# Mutating a minibinder against a Nocardia ParB C-terminal domain-containing protein

The target is a centromere-binding protein ParB C-terminal domain-containing protein from Nocardia, possibly a single domain of it.

Target sequence: MGDRAERGARRPKRPADSTDILLSLPTELSERLESVIAYTYPHTGVKTKQQFIRAAILRACAEHEARFNDGDRWPAVPKPKGT

Starting minibinder, 94 residues: SAESVFSSLQMMMENFVVSKMSGDSFDELREQMEEAFAFLKREAAKDSPELARKVDEAEALFERFADELEASPPSEAERIMARYSARFREILFN

This is the structural model for those sequences.
Amino acid sequence: MGDRAERGARRPKRPADSTDILLSLPTELSERLESVIAYTYPHTGVKTKQQFIRAAILRACAEHEARFNDGDRWPAVPKPKGT
Amino acid sequence: SAESVFSSLQMMMENFVVSKMSGDSFDELREQMEEAFAFLKREAAKDSPELARKVDEAEALFERFADELEASPPSEAERIMARYSARFREILFN
Repeated sequence: MGDRAERGARRPKRPADSTDILLSLPTELSERLESVIAYTYPHTGVKTKQQFIRAAILRACAEHEARFNDGDRWPAVPKPKGT
Repeated sequence: SAESVFSSLQMMMENFVVSKMSGDSFDELREQMEEAFAFLKREAAKDSPELARKVDEAEALFERFADELEASPPSEAERIMARYSARFREILFN
């Protein structure tokens, strides 16, 4: 009876389409980011560095696509030839 | 100001798009959006009744954006956002 509850029916723990990156920032920029988030949160609903940074990356990618590729996505980068 | 409100709306939409691309639920973002719109309405009312009315209209439109985004494939997410950005500009700057 309880075996089915242990499998298959659970919600996923993580989205399949996410990756992690490691980002270090100059301390002064990191402190600036914290202040910007805290003081703009009532306007934007953005509470975390992760939310702010993820939106910023999306916007920057879109701006480059608009500027250099007529607003279109580029194809995926071929894997580097190793060796 | 209308420019400030538009900037807020754009950032809100960007967060929804990223969540869509990641396969995340919108539940937390919808709650954050509700809080942000409550604040924006209060600030707009200090500016003018006209801006406050526009923010009310923008909130209704944003709900449609979120619903459409949720129902659509992730590959359409940025196109949907661009279409709604144009609509938000019309509301706020006309």

The site on the target is mostly helical. Tyr41, Pro42, His43 and Thr44 lead into a loop of Gly45, Val46 and Lys47. The helical residues Gln50, Gln51, Phe52, Arg54, Ala55, Leu58, Arg59 and Glu65 follow, with Arg73 in a loop beyond.

All structures and binding effects here are computed, not measured. Each candidate is made from the working design, the best so far, and compared with it.

## M11D+E14I+L29K

Binder Met11 and Glu14 sit in helix 1, and Leu29 in helix 2. The starting design has no reliable placement on the target, so their contacts are unknown. Model output for M11D+E14I+L29K: impaired binding to the target. The candidate also lacks a reliable placement, so contacts cannot explain the loss, and it is dropped.

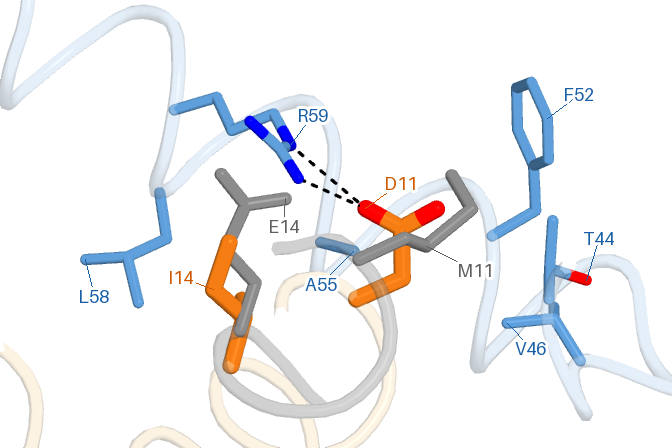
E14I and M11D near target Thr44, Val46, Phe52, Ala55, Leu58 and Arg59, with old side chains gray, new ones orange and target residues blue. Each close-up shows one of several predicted models, with close polar atoms joined by dashes; the text counts only contacts that most of the models share.

## M21F+Q32T+F39M

This candidate adds an aromatic ring in binder helix 1, while helix 2 loses a ring and has a glutamine shortened to threonine. Relative to the working design, M21F+Q32T+F39M is predicted to bind worse. Its position on the target is uncertain, and no single mutation can be blamed.

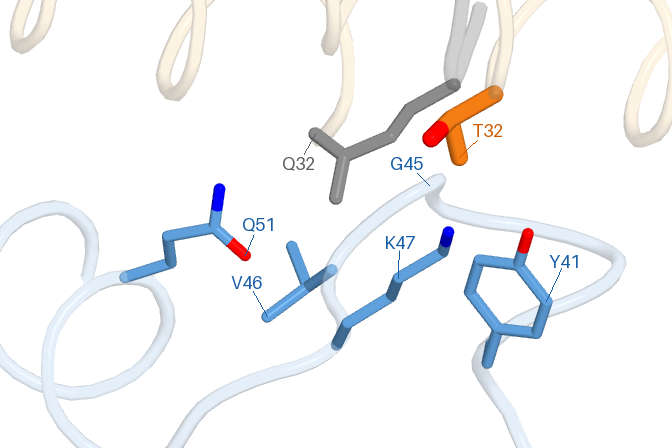
Q32T with target Tyr41, Gly45, Val46, Lys47 and Gln51.

## V18L+G23K+E35M

Binder Val18 in helix 1 grows, loop residue Gly23 gains a positive charge, and Glu35 in helix 2 loses a negative one. The predicted effect of V18L+G23K+E35M is to reduce binding. There is again no dependable complex to interpret, and the starting sequence stays.

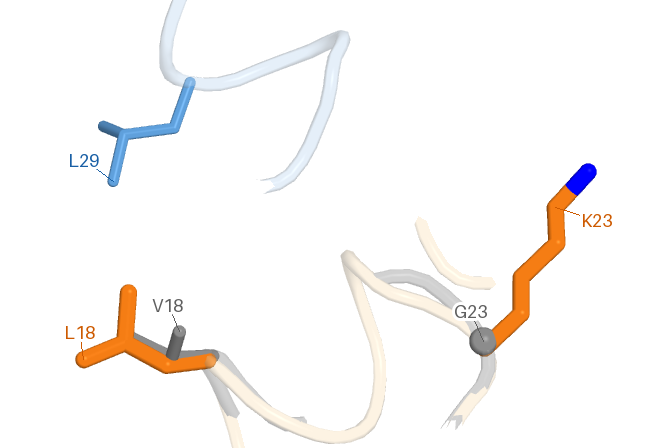
V18L and G23K with target Leu29, the old binder laid onto the new pose.

## M11V+Q32Y+M81I

Methionines in binder helices 1 and 4 become branched residues, and Gln32 in helix 2 becomes aromatic. In the model, M11V+Q32Y+M81I makes the interaction with the target weaker. The binding mode remains unresolved, as does the reason, and none of these mutations is kept.

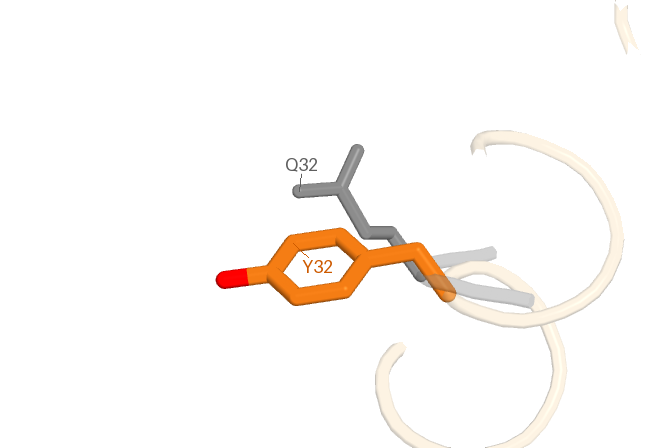
Q32Y, with the old binder laid onto the new pose and no target residue close enough to draw.

## D24E

Binder Asp24, a loop residue whose contacts are unknown, gains one methylene and keeps its charge. The D24E variant is computed to bind more strongly than the working design. The binder now takes a defined position, with Glu24 forming a salt bridge to target Arg54. The extra reach may let the carboxylate meet the arginine and anchor the complex. D24E is carried forward.

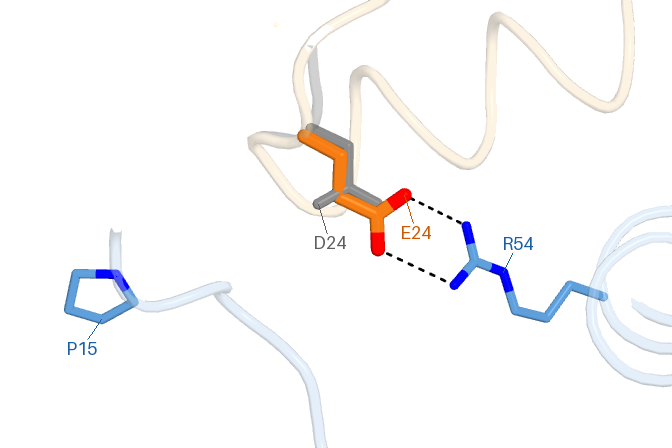
D24E with target Pro15 and Arg54.

## V18T

Binder Val18 in helix 1 rests against target Arg54 and Leu58. Against the working design, V18T is predicted to leave binding about unchanged. Thr18 keeps both contacts and adds a backbone hydrogen bond to Arg54, while binder Met11 and Leu40 pick up target Ala55 and His43, respectively. Threonine's valine-like shape probably preserves the fit, but the extra contacts bring no clear benefit. Val18 stays.

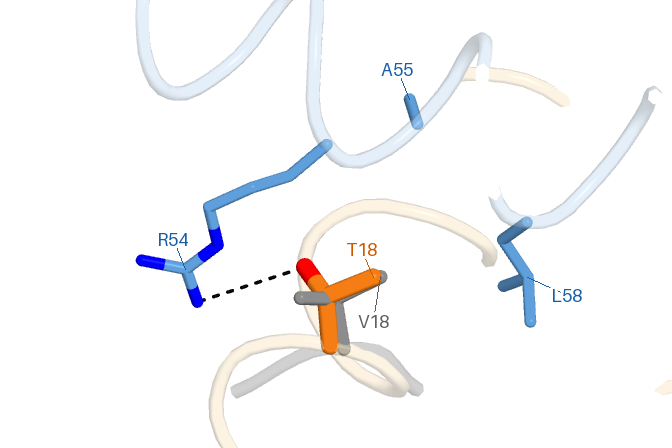
V18T with target Arg54, Ala55 and Leu58.

## S8G

Binder Ser8 in helix 1 hydrogen-bonds to the backbone of target His43. Model output for S8G: improved binding to the target. Gly8 only grazes His43 and Thr44, but binder Asn15 now meets target Gln51, and binder Gln32 bonds to the backbone of target Gly45. Removing the side chain may let the helices settle better, outweighing the lost bond. S8G is kept.

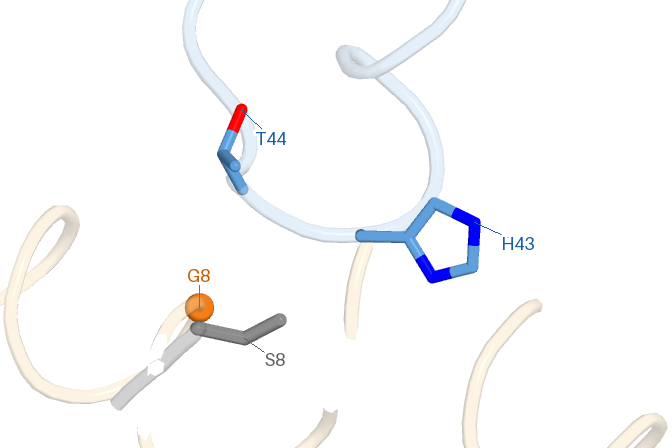
S8G with target His43 and Thr44.

## E78W

Binder Glu78 in helix 4 lies against target Leu58 and forms a salt bridge with Arg73. Relative to the working design, E78W is predicted to bind far worse. The binder can no longer be placed reliably. Tryptophan cannot supply the salt bridge and may be too bulky here, so Glu78 stays.

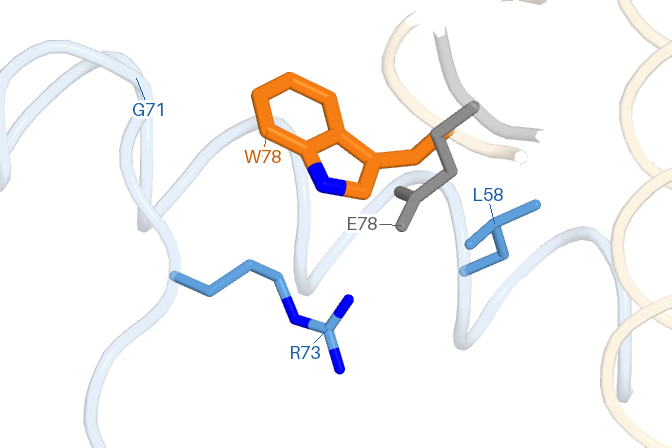
E78W with target Leu58, Gly71 and Arg73.

## M12H

Binder Met12 in helix 1 contacts target Thr44. The modelled effect of M12H is to reduce binding. His12 touches Thr44 and Gly45 and bonds to the Thr44 backbone. Binder Ser22 gains a hydrogen bond to target Arg54, while binder Gln32 loses its bond to Gly45. These contacts do not clearly explain the decline, though partly burying a polar ring may carry a cost. M12H is dropped.

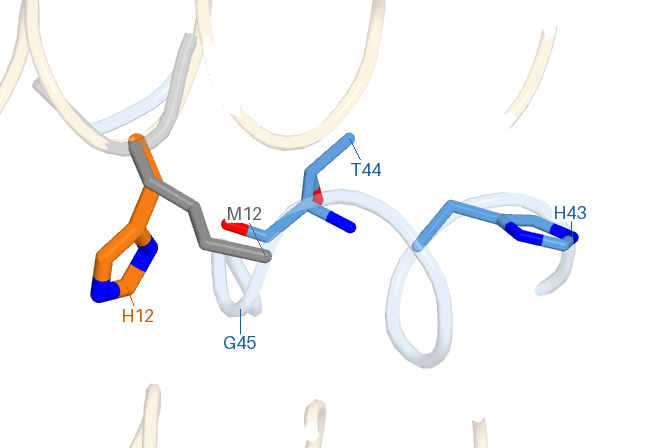
M12H with target His43, Thr44 and Gly45.

## E24I

Glu24, in the binder loop, holds the salt bridge to target Arg54. In the prediction, E24I makes the interaction with the target much weaker. The defined pose disappears, and the mutation is discarded. Since neither aspartate nor isoleucine supports a clear pose, this position seems to need both charge and reach.

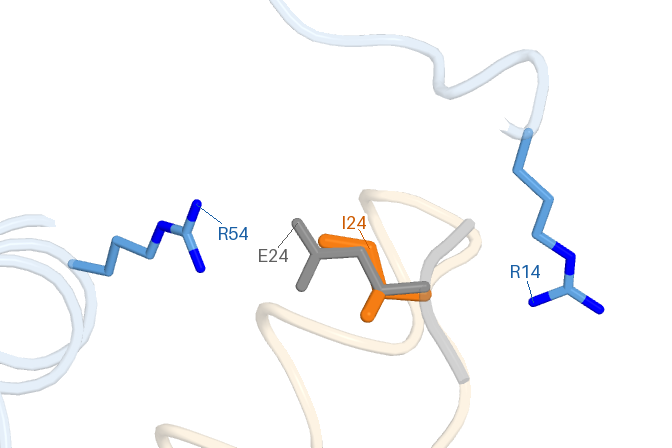
E24I with target Arg14 and Arg54.

## Q10E+M12H+S22Y

In binder helix 1, Gln10 has no consistent target contact, Met12 lies on target Thr44, and Ser22 brushes target Ala16 and Arg54. The Q10E+M12H+S22Y variant is expected to bind far less strongly than the working design. It has no trustworthy pose and is set aside. M12H is already unfavorable alone, and any further harm cannot be divided between the new charge and the bulky tyrosine.

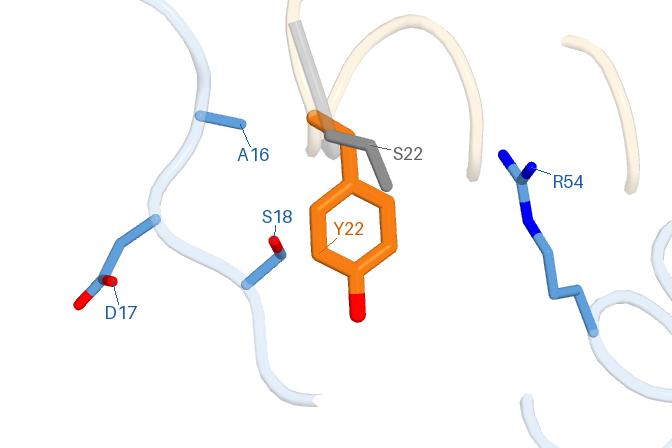
S22Y with target Ala16, Asp17, Ser18 and Arg54.

## L29H

Binder Leu29 in helix 2 makes only glancing contact with target Gln51. Against the working design, L29H is predicted to leave binding about the same. His29 sits more fully against Gln51, while binder Gln32 loses its bond to the target Gly45 backbone. The changes may offset each other, or both may matter little. Leu29 stays.

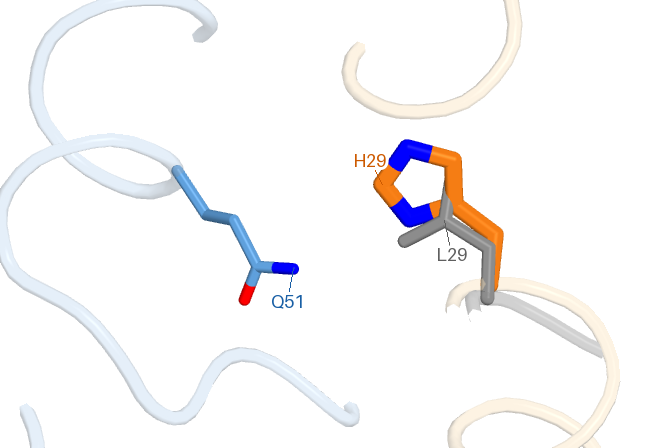
L29H with target Gln51.

## A36V

Binder Ala36 in helix 2 just reaches target Pro42, Thr44 and Gly45. Model output for A36V: improved binding to the target. Val36 packs against target His43, and binder Met11 gains target Ala55, although binder Gln32 loses its packing with target Lys47. The larger nonpolar side chain probably fills space that alanine leaves open. A36V is carried forward.

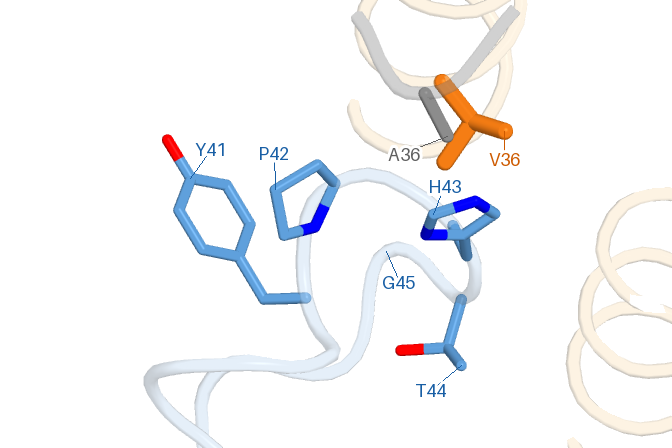
A36V with target Tyr41, Pro42, His43, Thr44 and Gly45.

## Q32D

Binder Gln32 in helix 2 now lies against target Gly45 and hydrogen-bonds to Gln51. The computed effect of Q32D is to improve binding. Asp32 hydrogen-bonds to target Tyr41 and both packs against Lys47 and forms a salt bridge with it. Binder Glu28 also pairs with Lys47, replacing Glu35. In helix 1, Asn15 gains target Val46, while Met11 and Glu14 lose their packing with target Ala55. A better arrangement of acids around the lysine is the likely gain, and Q32D is kept.

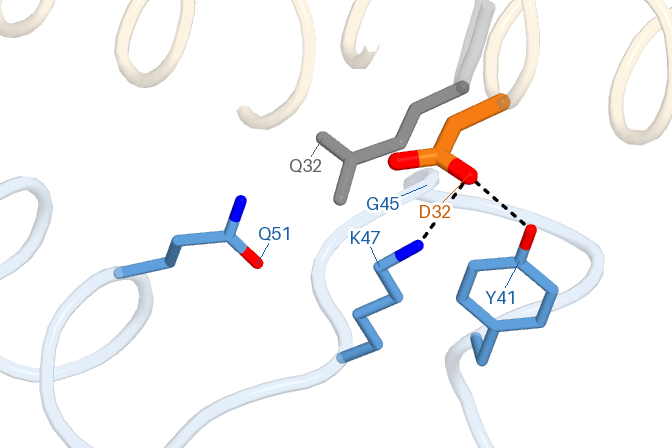
Q32D with target Tyr41, Gly45, Lys47 and Gln51.

## M12A+V17A+V18T

In binder helix 1, Met12 contacts target Thr44, Val17 contacts Leu58, and Val18 contacts both Arg54 and Leu58. In the model, M12A+V17A+V18T makes the interaction with the target stronger. Both alanines barely reach their old partners, while Thr18 keeps the contacts of valine. Binder Ser4 and Ser22 gain hydrogen bonds to target His43 and Arg54, respectively, and binder Glu14 regains target Ala55.

Smaller side chains may let the helix seat better along its length. V18T alone is about neutral in an earlier background, but no one mutation can be credited here. All three are carried forward.

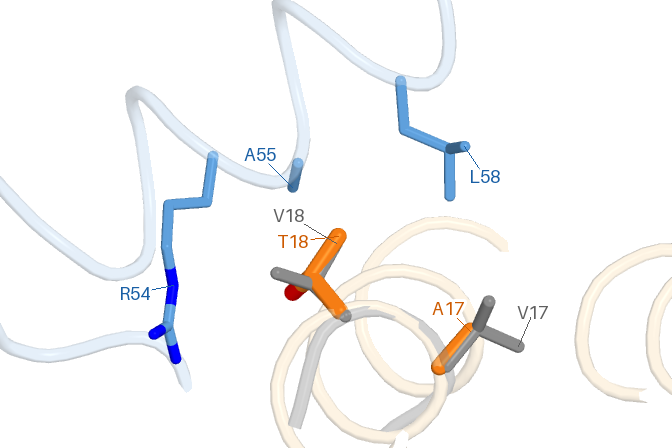
V18T and V17A with target Arg54, Ala55 and Leu58.

## A12Q+E35R+V36D

Binder Ala12 in helix 1 skims target Thr44. In helix 2, Glu35 hydrogen-bonds to target Tyr41, and Val36 covers target Pro42 and His43. Against the working design, A12Q+E35R+V36D is predicted to give a much poorer binder.

Gln12 makes only light contact. Arg35 and Asp36 both bond to Tyr41, but Arg35 brings positive charge close to target Lys47, and the valine's packing is gone. The binder also loses the links from Glu28 to Lys47, Asp32 to Tyr41 and Ser22 to Arg54, though Met11 regains target Ala55. Repulsion and the loss of nonpolar contact may both contribute. The candidate is dropped.

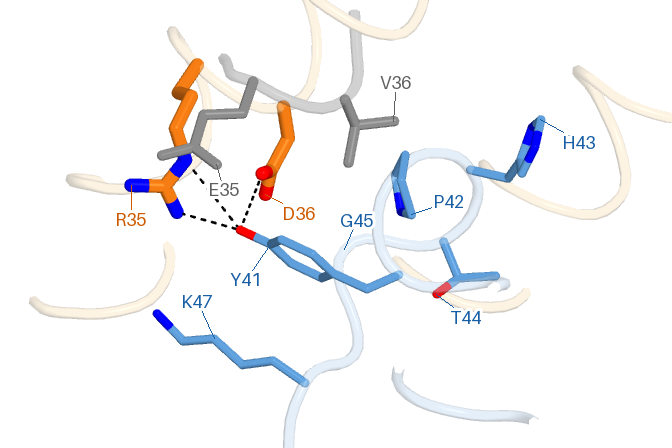
V36D and E35R with target Tyr41, Pro42, His43, Thr44, Gly45 and Lys47.

## E14P

Binder Glu14 in helix 1 rests on target Ala55 and Arg59 and forms a salt bridge with the latter. Model output for E14P: impaired binding to the target. Pro14 keeps the packing but not the bridge. Binder Met11 also loses target Val46, and binder Ser22 its bond to Arg54. The missing charge and proline's tendency to distort helices are both plausible causes. Glu14 stays.

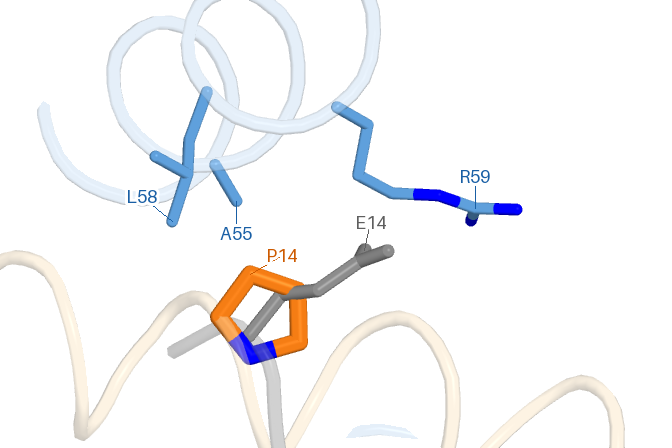
E14P with target Ala55, Leu58 and Arg59.

## S8G+M12A+V17A+V18T+D24E+Q32D+A36V

The best design overall is the M12A+V17A+V18T candidate, which inherits D24E, S8G, A36V and Q32D. It is predicted to bind far better than the start, with a confidently modelled interface.

Final sequence: SAESVFSGLQMAMENFATSKMSGESFDELREDMEEVFAFLKREAAKDSPELARKVDEAEALFERFADELEASPPSEAERIMARYSARFREILFN

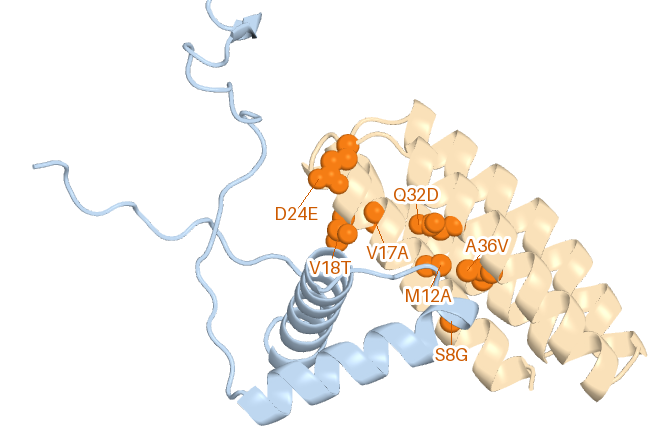
The whole final complex, with the target pale blue, the binder pale orange and side chains that differ from the start as orange spheres.

## What this target wants from a binder

The predictions favor acidic side chains facing the target's basic ones: binder Glu24 with Arg54, Glu78 with Arg73, Glu14 with Arg59, and Glu28 and Asp32 with Lys47. Length appears to matter as well as charge, since glutamate outperforms aspartate at position 24. Hydrogen bonds supplement these pairs, from binder Asp32 and Glu35 to target Tyr41, Ser4 to His43 and Ser22 to Arg54.

The modelled packing places binder Val36 and Phe39 over target Pro42 and His43, with valine preferred to alanine at 36. Along helix 1, Met11 covers target Thr44, Val46 and Phe52, Asn15 meets Val46 and Gln51, and Thr18 and Met21 lie on Leu58. Glycine is favored over serine at binder position 8, valine or threonine suits 18, and alanines at 12 and 17 are supported only as part of a combination.

The predictions argue against hydrophobic replacements for binder Glu24 or Glu78, proline at 14 and histidine at 12. Less certainly, they disfavor positive charge beside target Lys47 and an acid at binder position 36. Extra hydrogen bonds alone do not ensure better predicted binding, which seems to depend more on matched charges and side chains sized to fit.